Client: My target is a bacterial DUF6917 domain-containing protein: METLRYSAKRHVEGQLVYVLHTRTDERWMHLEDVPSRALLAGEIHELALSINDDLKPTAGVRDVVYIGFFEITVAGIADVGDEVWAGDVHLGDLAGFDFVHMPNHLNVVLSTNQAATGAEMGFDVGTSIRFRTPEGSVLPNVGPRDA

The starting minibinder is: GNRIFRYFLEDYYELAKEYKEEGDPEERAELADEFRFDVDKFAPDNPELEEMIEEYDFDDPDDVLDLLEELLEEYR

Co-folded model of the target and the binder:
Amino acid sequence: METLRYSAKRHVEGQLVYVLHTRTDERWMHLEDVPSRALLAGEIHELALSINDDLKPTAGVRDVVYIGFFEITVAGIADVGDEVWAGDVHLGDLAGFDFVHMPNHLNVVLSTNQAATGAEMGFDVGTSIRFRTPEGSVLPNVGPRDA
Amino acid sequence: GNRIFRYFLEDYYELAKEYKEEGDPEERAELADEFRFDVDKFAPDNPELEEMIEEYDFDDPDDVLDLLEELLEEYR
């Protein structure tokens, strides 16, 4: 039985291509007022975690813990609120994007309750990175994407 | 491994050349700060980096270029 009209929905998938060891409380990031972004295959972006409260587009971020760089292997739409998984580990939920390093790459910032670096997590190059729409979410179909 | 770091080095090298020719002092200082921060991210896996960096003056655009050339050679 076919029950999914959006089973081919644009899920972003990728893999770690560099594992980071860095954390800082002196990094001032600004999450852009961009709740949704297309990520294309072959793009390489930086993945970071923060335990700061109230992370969302337009928020400032000071405490950052880096996971690594990941390469997009399946193009798709990344929406704020998406779950982001490394292998079988739920790293956190997409909080926003920082553009300080554009056009080179994005900082993709996740909100989490417990942050550890990619090295502390024991991740390796090749570890899958997957974005998942939270169960019951309808906002990605109504959000900034008016196709 | 070194592919990602080399990617950064190549981008910073082109920007540093451009900013030496066309940038104002504030733009050069911002580039040097971002470059220093990004290079430091790679230091845990590359223990020789700290010593290499210490020999250069990040306030001097020629030193930034010289460091980038050395790093591009080292991380071929």

How does it sit?

Consultant: Two binder helices lie across the target's strands and loops. On helix 1, Arg3 pairs with target Glu71, while Ile4 and Phe8 rest against a largely nonpolar patch around Phe69. On helix 2, Glu34 and Lys41 form salt bridges with target Arg27 and Glu46, and Phe37 and Phe42 meet target Tyr66 and Tyr18, respectively. All structures and binding outcomes here come from a computer model, not from measurement.

Client: What happens with binder Ile4 to Ala?

Consultant: The swap is predicted to be neutral. Ile4 touches target Val17, Tyr18, Ile44 and Phe69; alanine keeps only the aromatic ones. Binder Tyr7 now reaches Ile44, which may compensate. The starting design remains the parent sequence, the best so far, against which each mutant is judged.

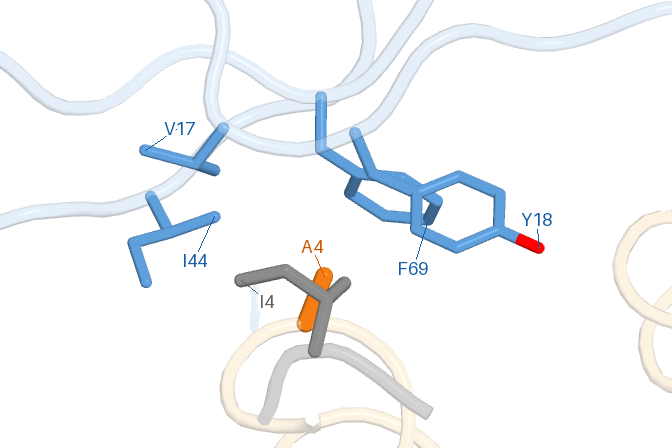
Ile4 to Ala beside target Val17, Tyr18, Ile44 and Phe69, with the old side chain gray, the new one orange and target residues blue. The close-ups each come from a single predicted structure, whose polar contacts are dashed; the description keeps to bonds found in a majority of the models.

Client: And Phe37 to Tyr?

Consultant: Predicted binding is weaker. The tyrosine hydrogen-bonds to the backbone of target Glu26 but gives up phenylalanine's packing against Arg27 and Tyr66, apparently a poor trade.

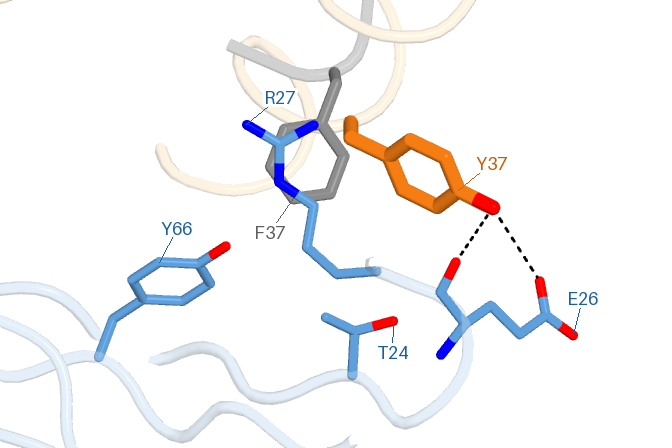
Phe37 to Tyr, with target Thr24, Glu26, Arg27 and Tyr66.

Client: What about Ile4 to Pro?

Consultant: The calculation disfavors it. Proline loses target Ile44, but so does alanine, without penalty. Proline's rigid ring and missing amide hydrogen may instead disturb helix 1. Binder Asp45 also loses its hydrogen bond to target His21.

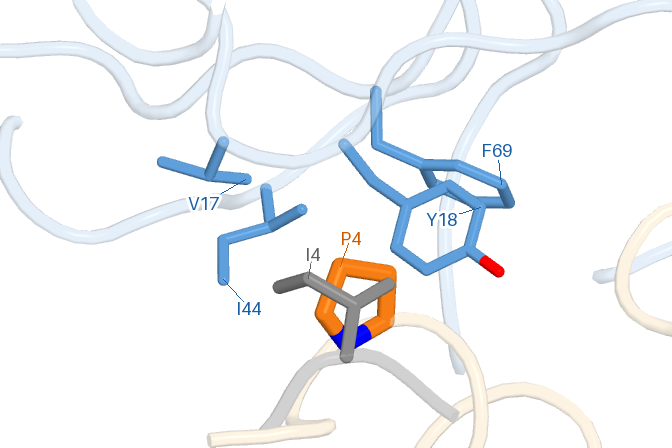
Ile4 to Pro, with target Val17, Tyr18, Ile44 and Phe69.

Client: Glu34 to Asp?

Consultant: This is predicted to strengthen binding, and the mutant becomes the parent sequence. The salt bridge to target Arg27 survives, while binder Tyr7 and Asp11 gain packing against target Asn104, and Asp38 hydrogen-bonds to His101. The shorter acid may let the helices settle closer, though similar contacts appear in mutants that bring no gain.

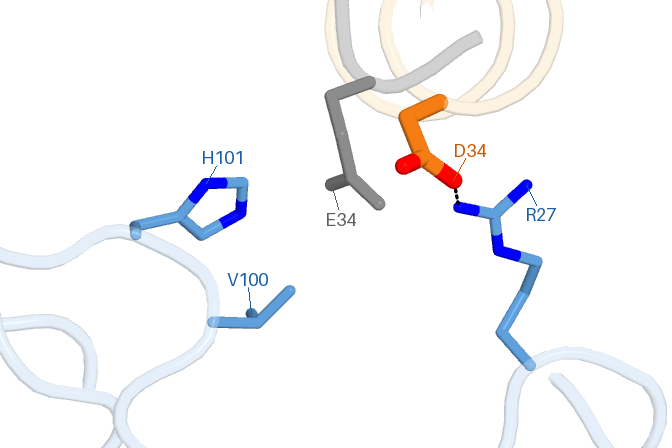
Glu34 to Asp, with target Arg27, Val100 and His101.

Client: How does Lys41 to Glu fare?

Consultant: It is predicted to be strongly deleterious, and the model finds no reliable placement for the binder. Lys41 lies against target Thr22 and Tyr66 and pairs with Glu46, which would probably repel a glutamate.

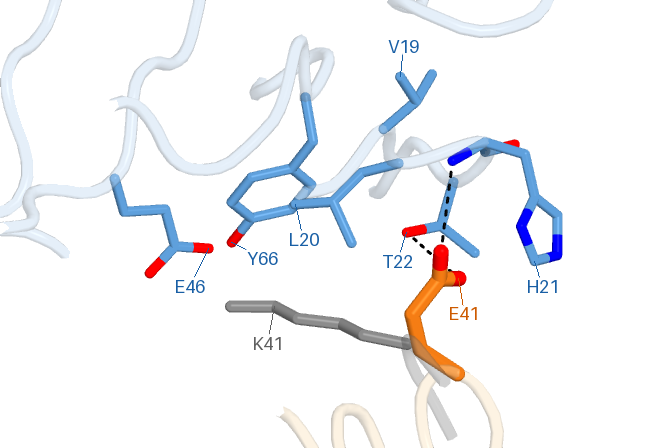
Lys41 to Glu, with target Leu20, Thr22, Glu46 and Tyr66.

Client: Arg3 to Gln?

Consultant: Predicted binding is essentially unchanged. The salt bridge with target Glu71 disappears and glutamine finds no lasting partner, so that pairing seems dispensable.

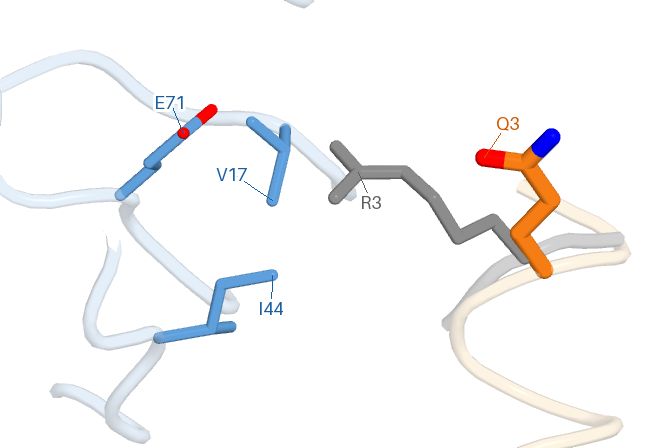
Arg3 to Gln, with target Val17, Ile44 and Glu71.

Client: And Phe42 to Lys?

Consultant: The calculation heavily disfavors it, leaving the binder's position uncertain. Phe42 nestles against target Tyr18 and Phe69, where a flexible, charged chain is probably a poor substitute for a flat, nonpolar ring.

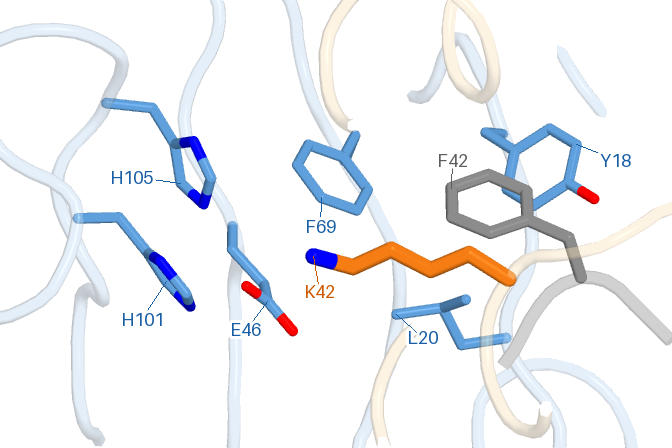
Phe42 to Lys, with target Tyr18, Leu20, Glu46 and Phe69.

Client: What does Arg3 to Ile do?

Consultant: Predicted binding is much weaker. Like glutamine, isoleucine loses target Glu71 and makes no stable contact, so the missing bridge cannot explain the drop. Binder Asp38 shifts from target His101 to Arg27, hinting at a rearrangement, but the cause is unclear.

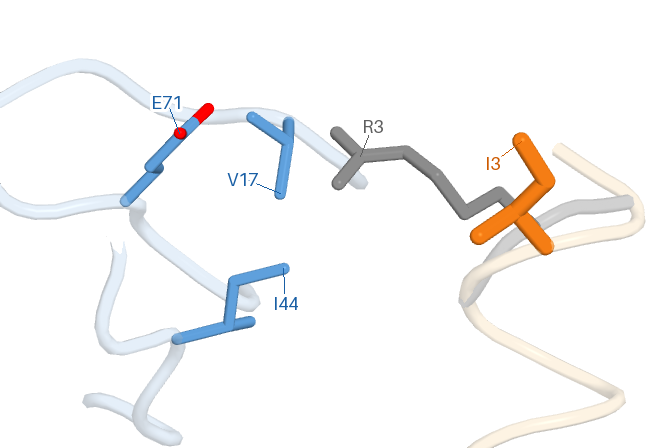
Arg3 to Ile, with target Val17, Ile44 and Glu71.

Client: Phe42 to Leu?

Consultant: It is predicted to weaken binding. Leucine still touches target Phe69, but a backbone hydrogen bond replaces the packing against Tyr18. Binder Arg3 and Ile4 lose contacts too, suggesting that the ring helps seat both helices.

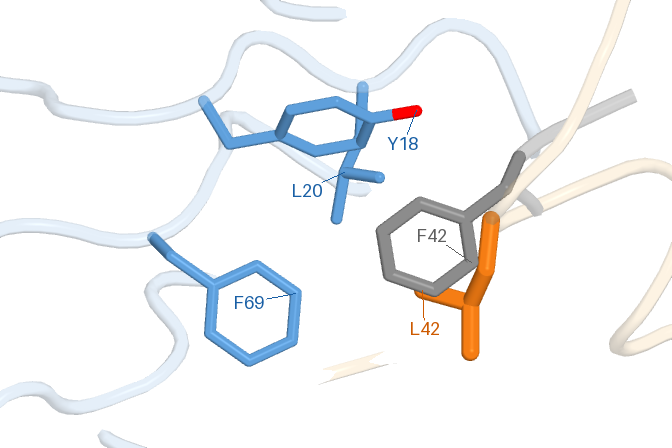
Phe42 to Leu, with target Tyr18, Leu20 and Phe69.

Client: What about Asp11 to Gln?

Consultant: The calculation favors this swap, so it joins Asp34 in the parent sequence. The longer, uncharged side chain moves from target Asn104 to Met102. Binder Leu15, Leu31 and Asp34 all gain contact with target His101. That closer fit to the loop plausibly outweighs the contacts lost by binder Ile4, Tyr7 and Asp38.

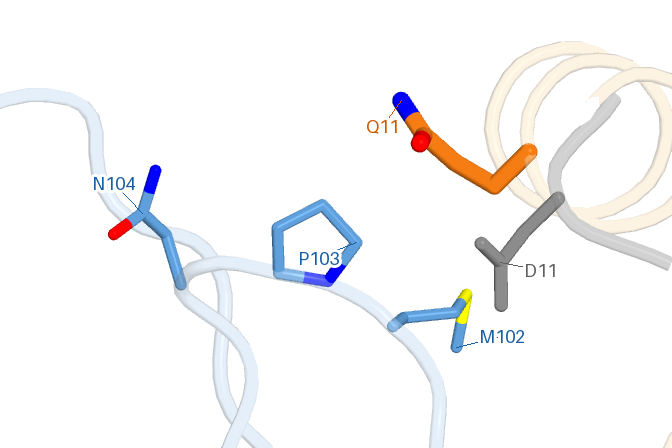
Asp11 to Gln, with target Met102, Pro103 and Asn104.

Client: Tyr7 to Phe?

Consultant: The predicted effect is neutral. Either ring rests on target Ile44, so the hydroxyl seems to add little in this parent sequence, which keeps its tyrosine.

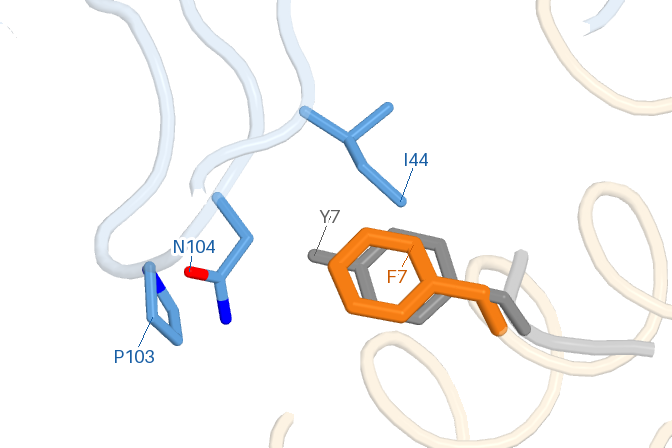
Tyr7 to Phe, with target Ile44, Pro103 and Asn104.

Client: And Lys17 to Leu?

Consultant: The calculation is indifferent to it. This helix 1 position sits away from the target, and neither side chain engages it.

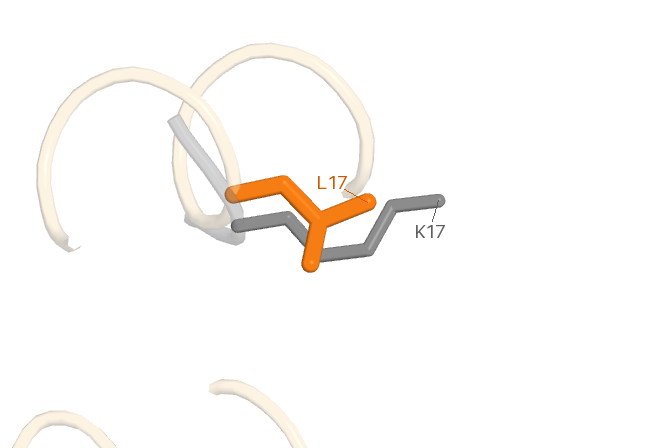
Lys17 to Leu, with no target residue near enough to draw.

Client: How about Phe42 to Ile?

Consultant: Predicted binding is far weaker. Isoleucine keeps target Tyr18 but loses Phe69. Leucine packs only against the latter, so spanning both seems to take more than a nonpolar side chain: it may need the ring's breadth.

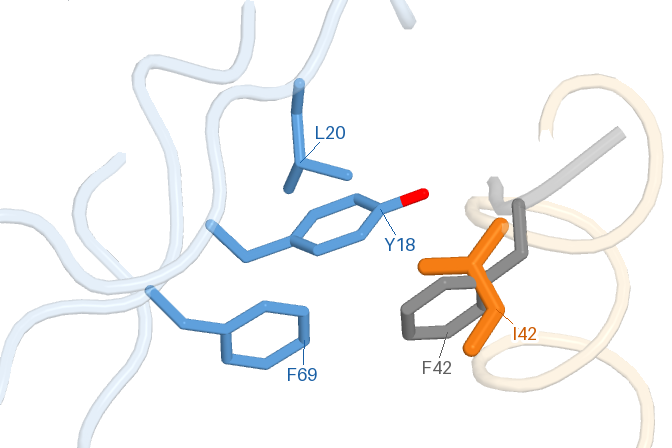
Phe42 to Ile, with target Tyr18, Leu20 and Phe69.

Client: Lys41 to Phe?

Consultant: That is predicted to weaken binding sharply. The ring keeps lysine's contacts with target Leu20, Thr22 and Tyr66 and adds Phe69, but it presses on Glu46 without balancing its charge. Together with the glutamate mutant, this suggests that the positive charge matters more than extra packing.

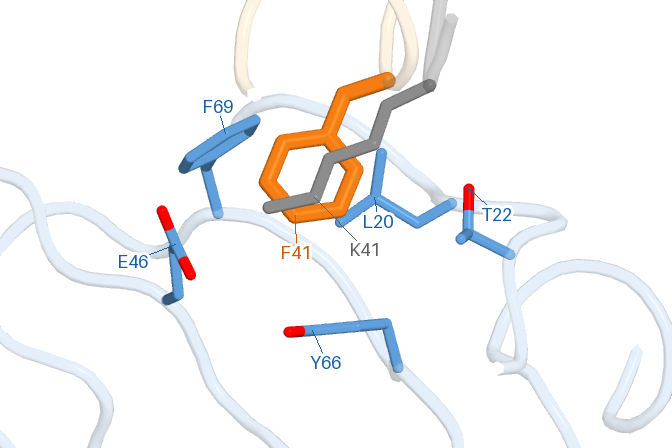
Lys41 to Phe, with target Leu20, Thr22, Glu46, Tyr66 and Phe69.

Client: What happens with Tyr12 to Arg?

Consultant: This mutant is strongly disfavored by the calculation. Arginine hydrogen-bonds to target His101 but abandons tyrosine's packing on Met102. Binder Gln11 also leaves Met102, and Leu15 leaves His101, so the loop seems to prefer nonpolar cover here.

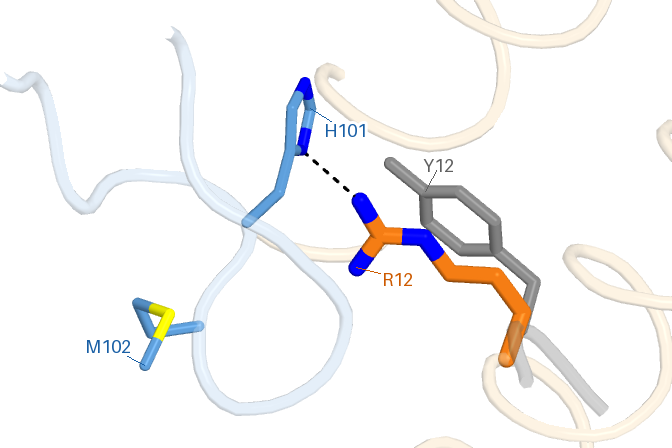
Tyr12 to Arg, with target His101 and Met102.

Client: Asp45 to Trp?

Consultant: The swap is predicted to be deleterious. Aspartate hydrogen-bonds to target Tyr18, whereas tryptophan only leans against it. A small polar group probably suits this end of helix 2 better than bulk.

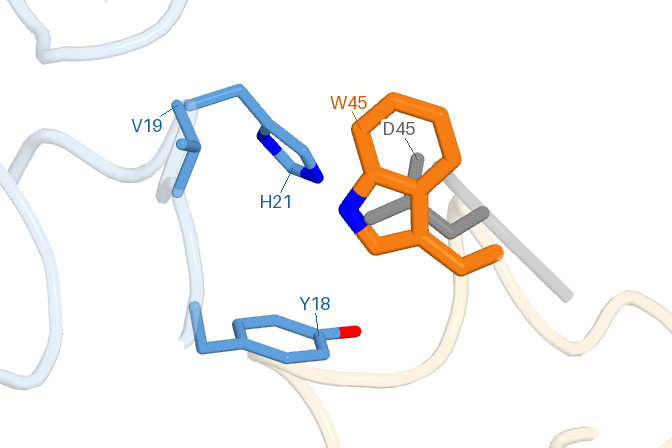
Asp45 to Trp, with target Tyr18, Val19 and His21.

Client: And Tyr19 to Trp?

Consultant: Predicted binding stays about the same. The hydrogen bond to target His101 goes without replacement, so it appears to contribute little.

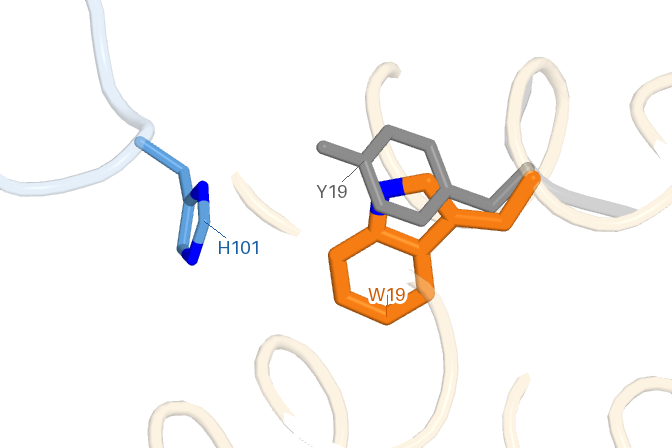
Tyr19 to Trp, with target His101.

Client: What about Phe8 to Val?

Consultant: It is predicted to be beneficial and is carried forward. In this parent sequence, Phe8 no longer holds any consistent target contact, whereas valine tucks against Phe69 and Met102. Binder Tyr7 gains hydrogen bonds to target His105 and the Ile44 backbone, and Gln11 reaches Pro103. Less bulk probably lets helix 1 lie closer.

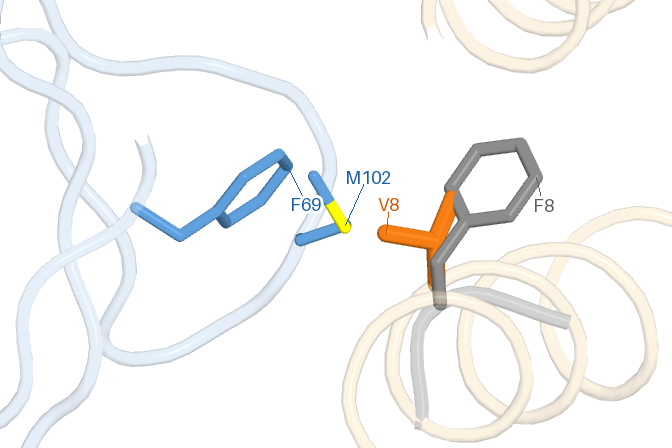
Phe8 to Val, with target Phe69 and Met102.

Client: Which design is best overall?

Consultant: The one combining Glu34 to Asp, Asp11 to Gln and Phe8 to Val. Its predicted binding is much stronger than the starting design's, and its interface is modelled with confidence.

Its sequence is: GNRIFRYVLEQYYELAKEYKEEGDPEERAELADDFRFDVDKFAPDNPELEEMIEEYDFDDPDDVLDLLEELLEEYR

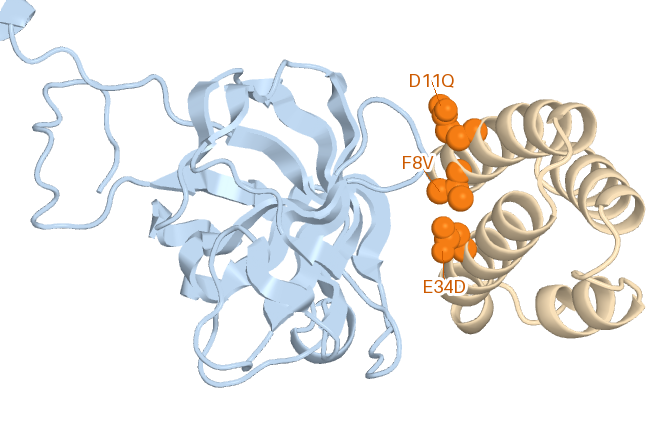
The final complex, with the target pale blue, the binder pale orange and the side chains that differ from the start as orange spheres.

Client: So what does this target want from a binder?

Consultant: On helix 2, the predictions favor Lys41 for its positive charge beside target Glu46, and Phe42 for a ring spanning Tyr18 and Phe69. Around them, they favor Phe37 against target Arg27 and Tyr66, a short acid at 34 for Arg27, and Asp45 for hydrogen bonds to Tyr18 and His21. On helix 1, they favor compact Val8, uncharged Gln11 and aromatic Tyr12, all meeting target Met102.

Binder positions 17 and 19 look more tolerant, as does 4 with alanine. The calculations argue against losing the charge at 41 or the ring at 42, and against arginine at 12, isoleucine at 3, proline at 4, tyrosine at 37 and tryptophan at 45.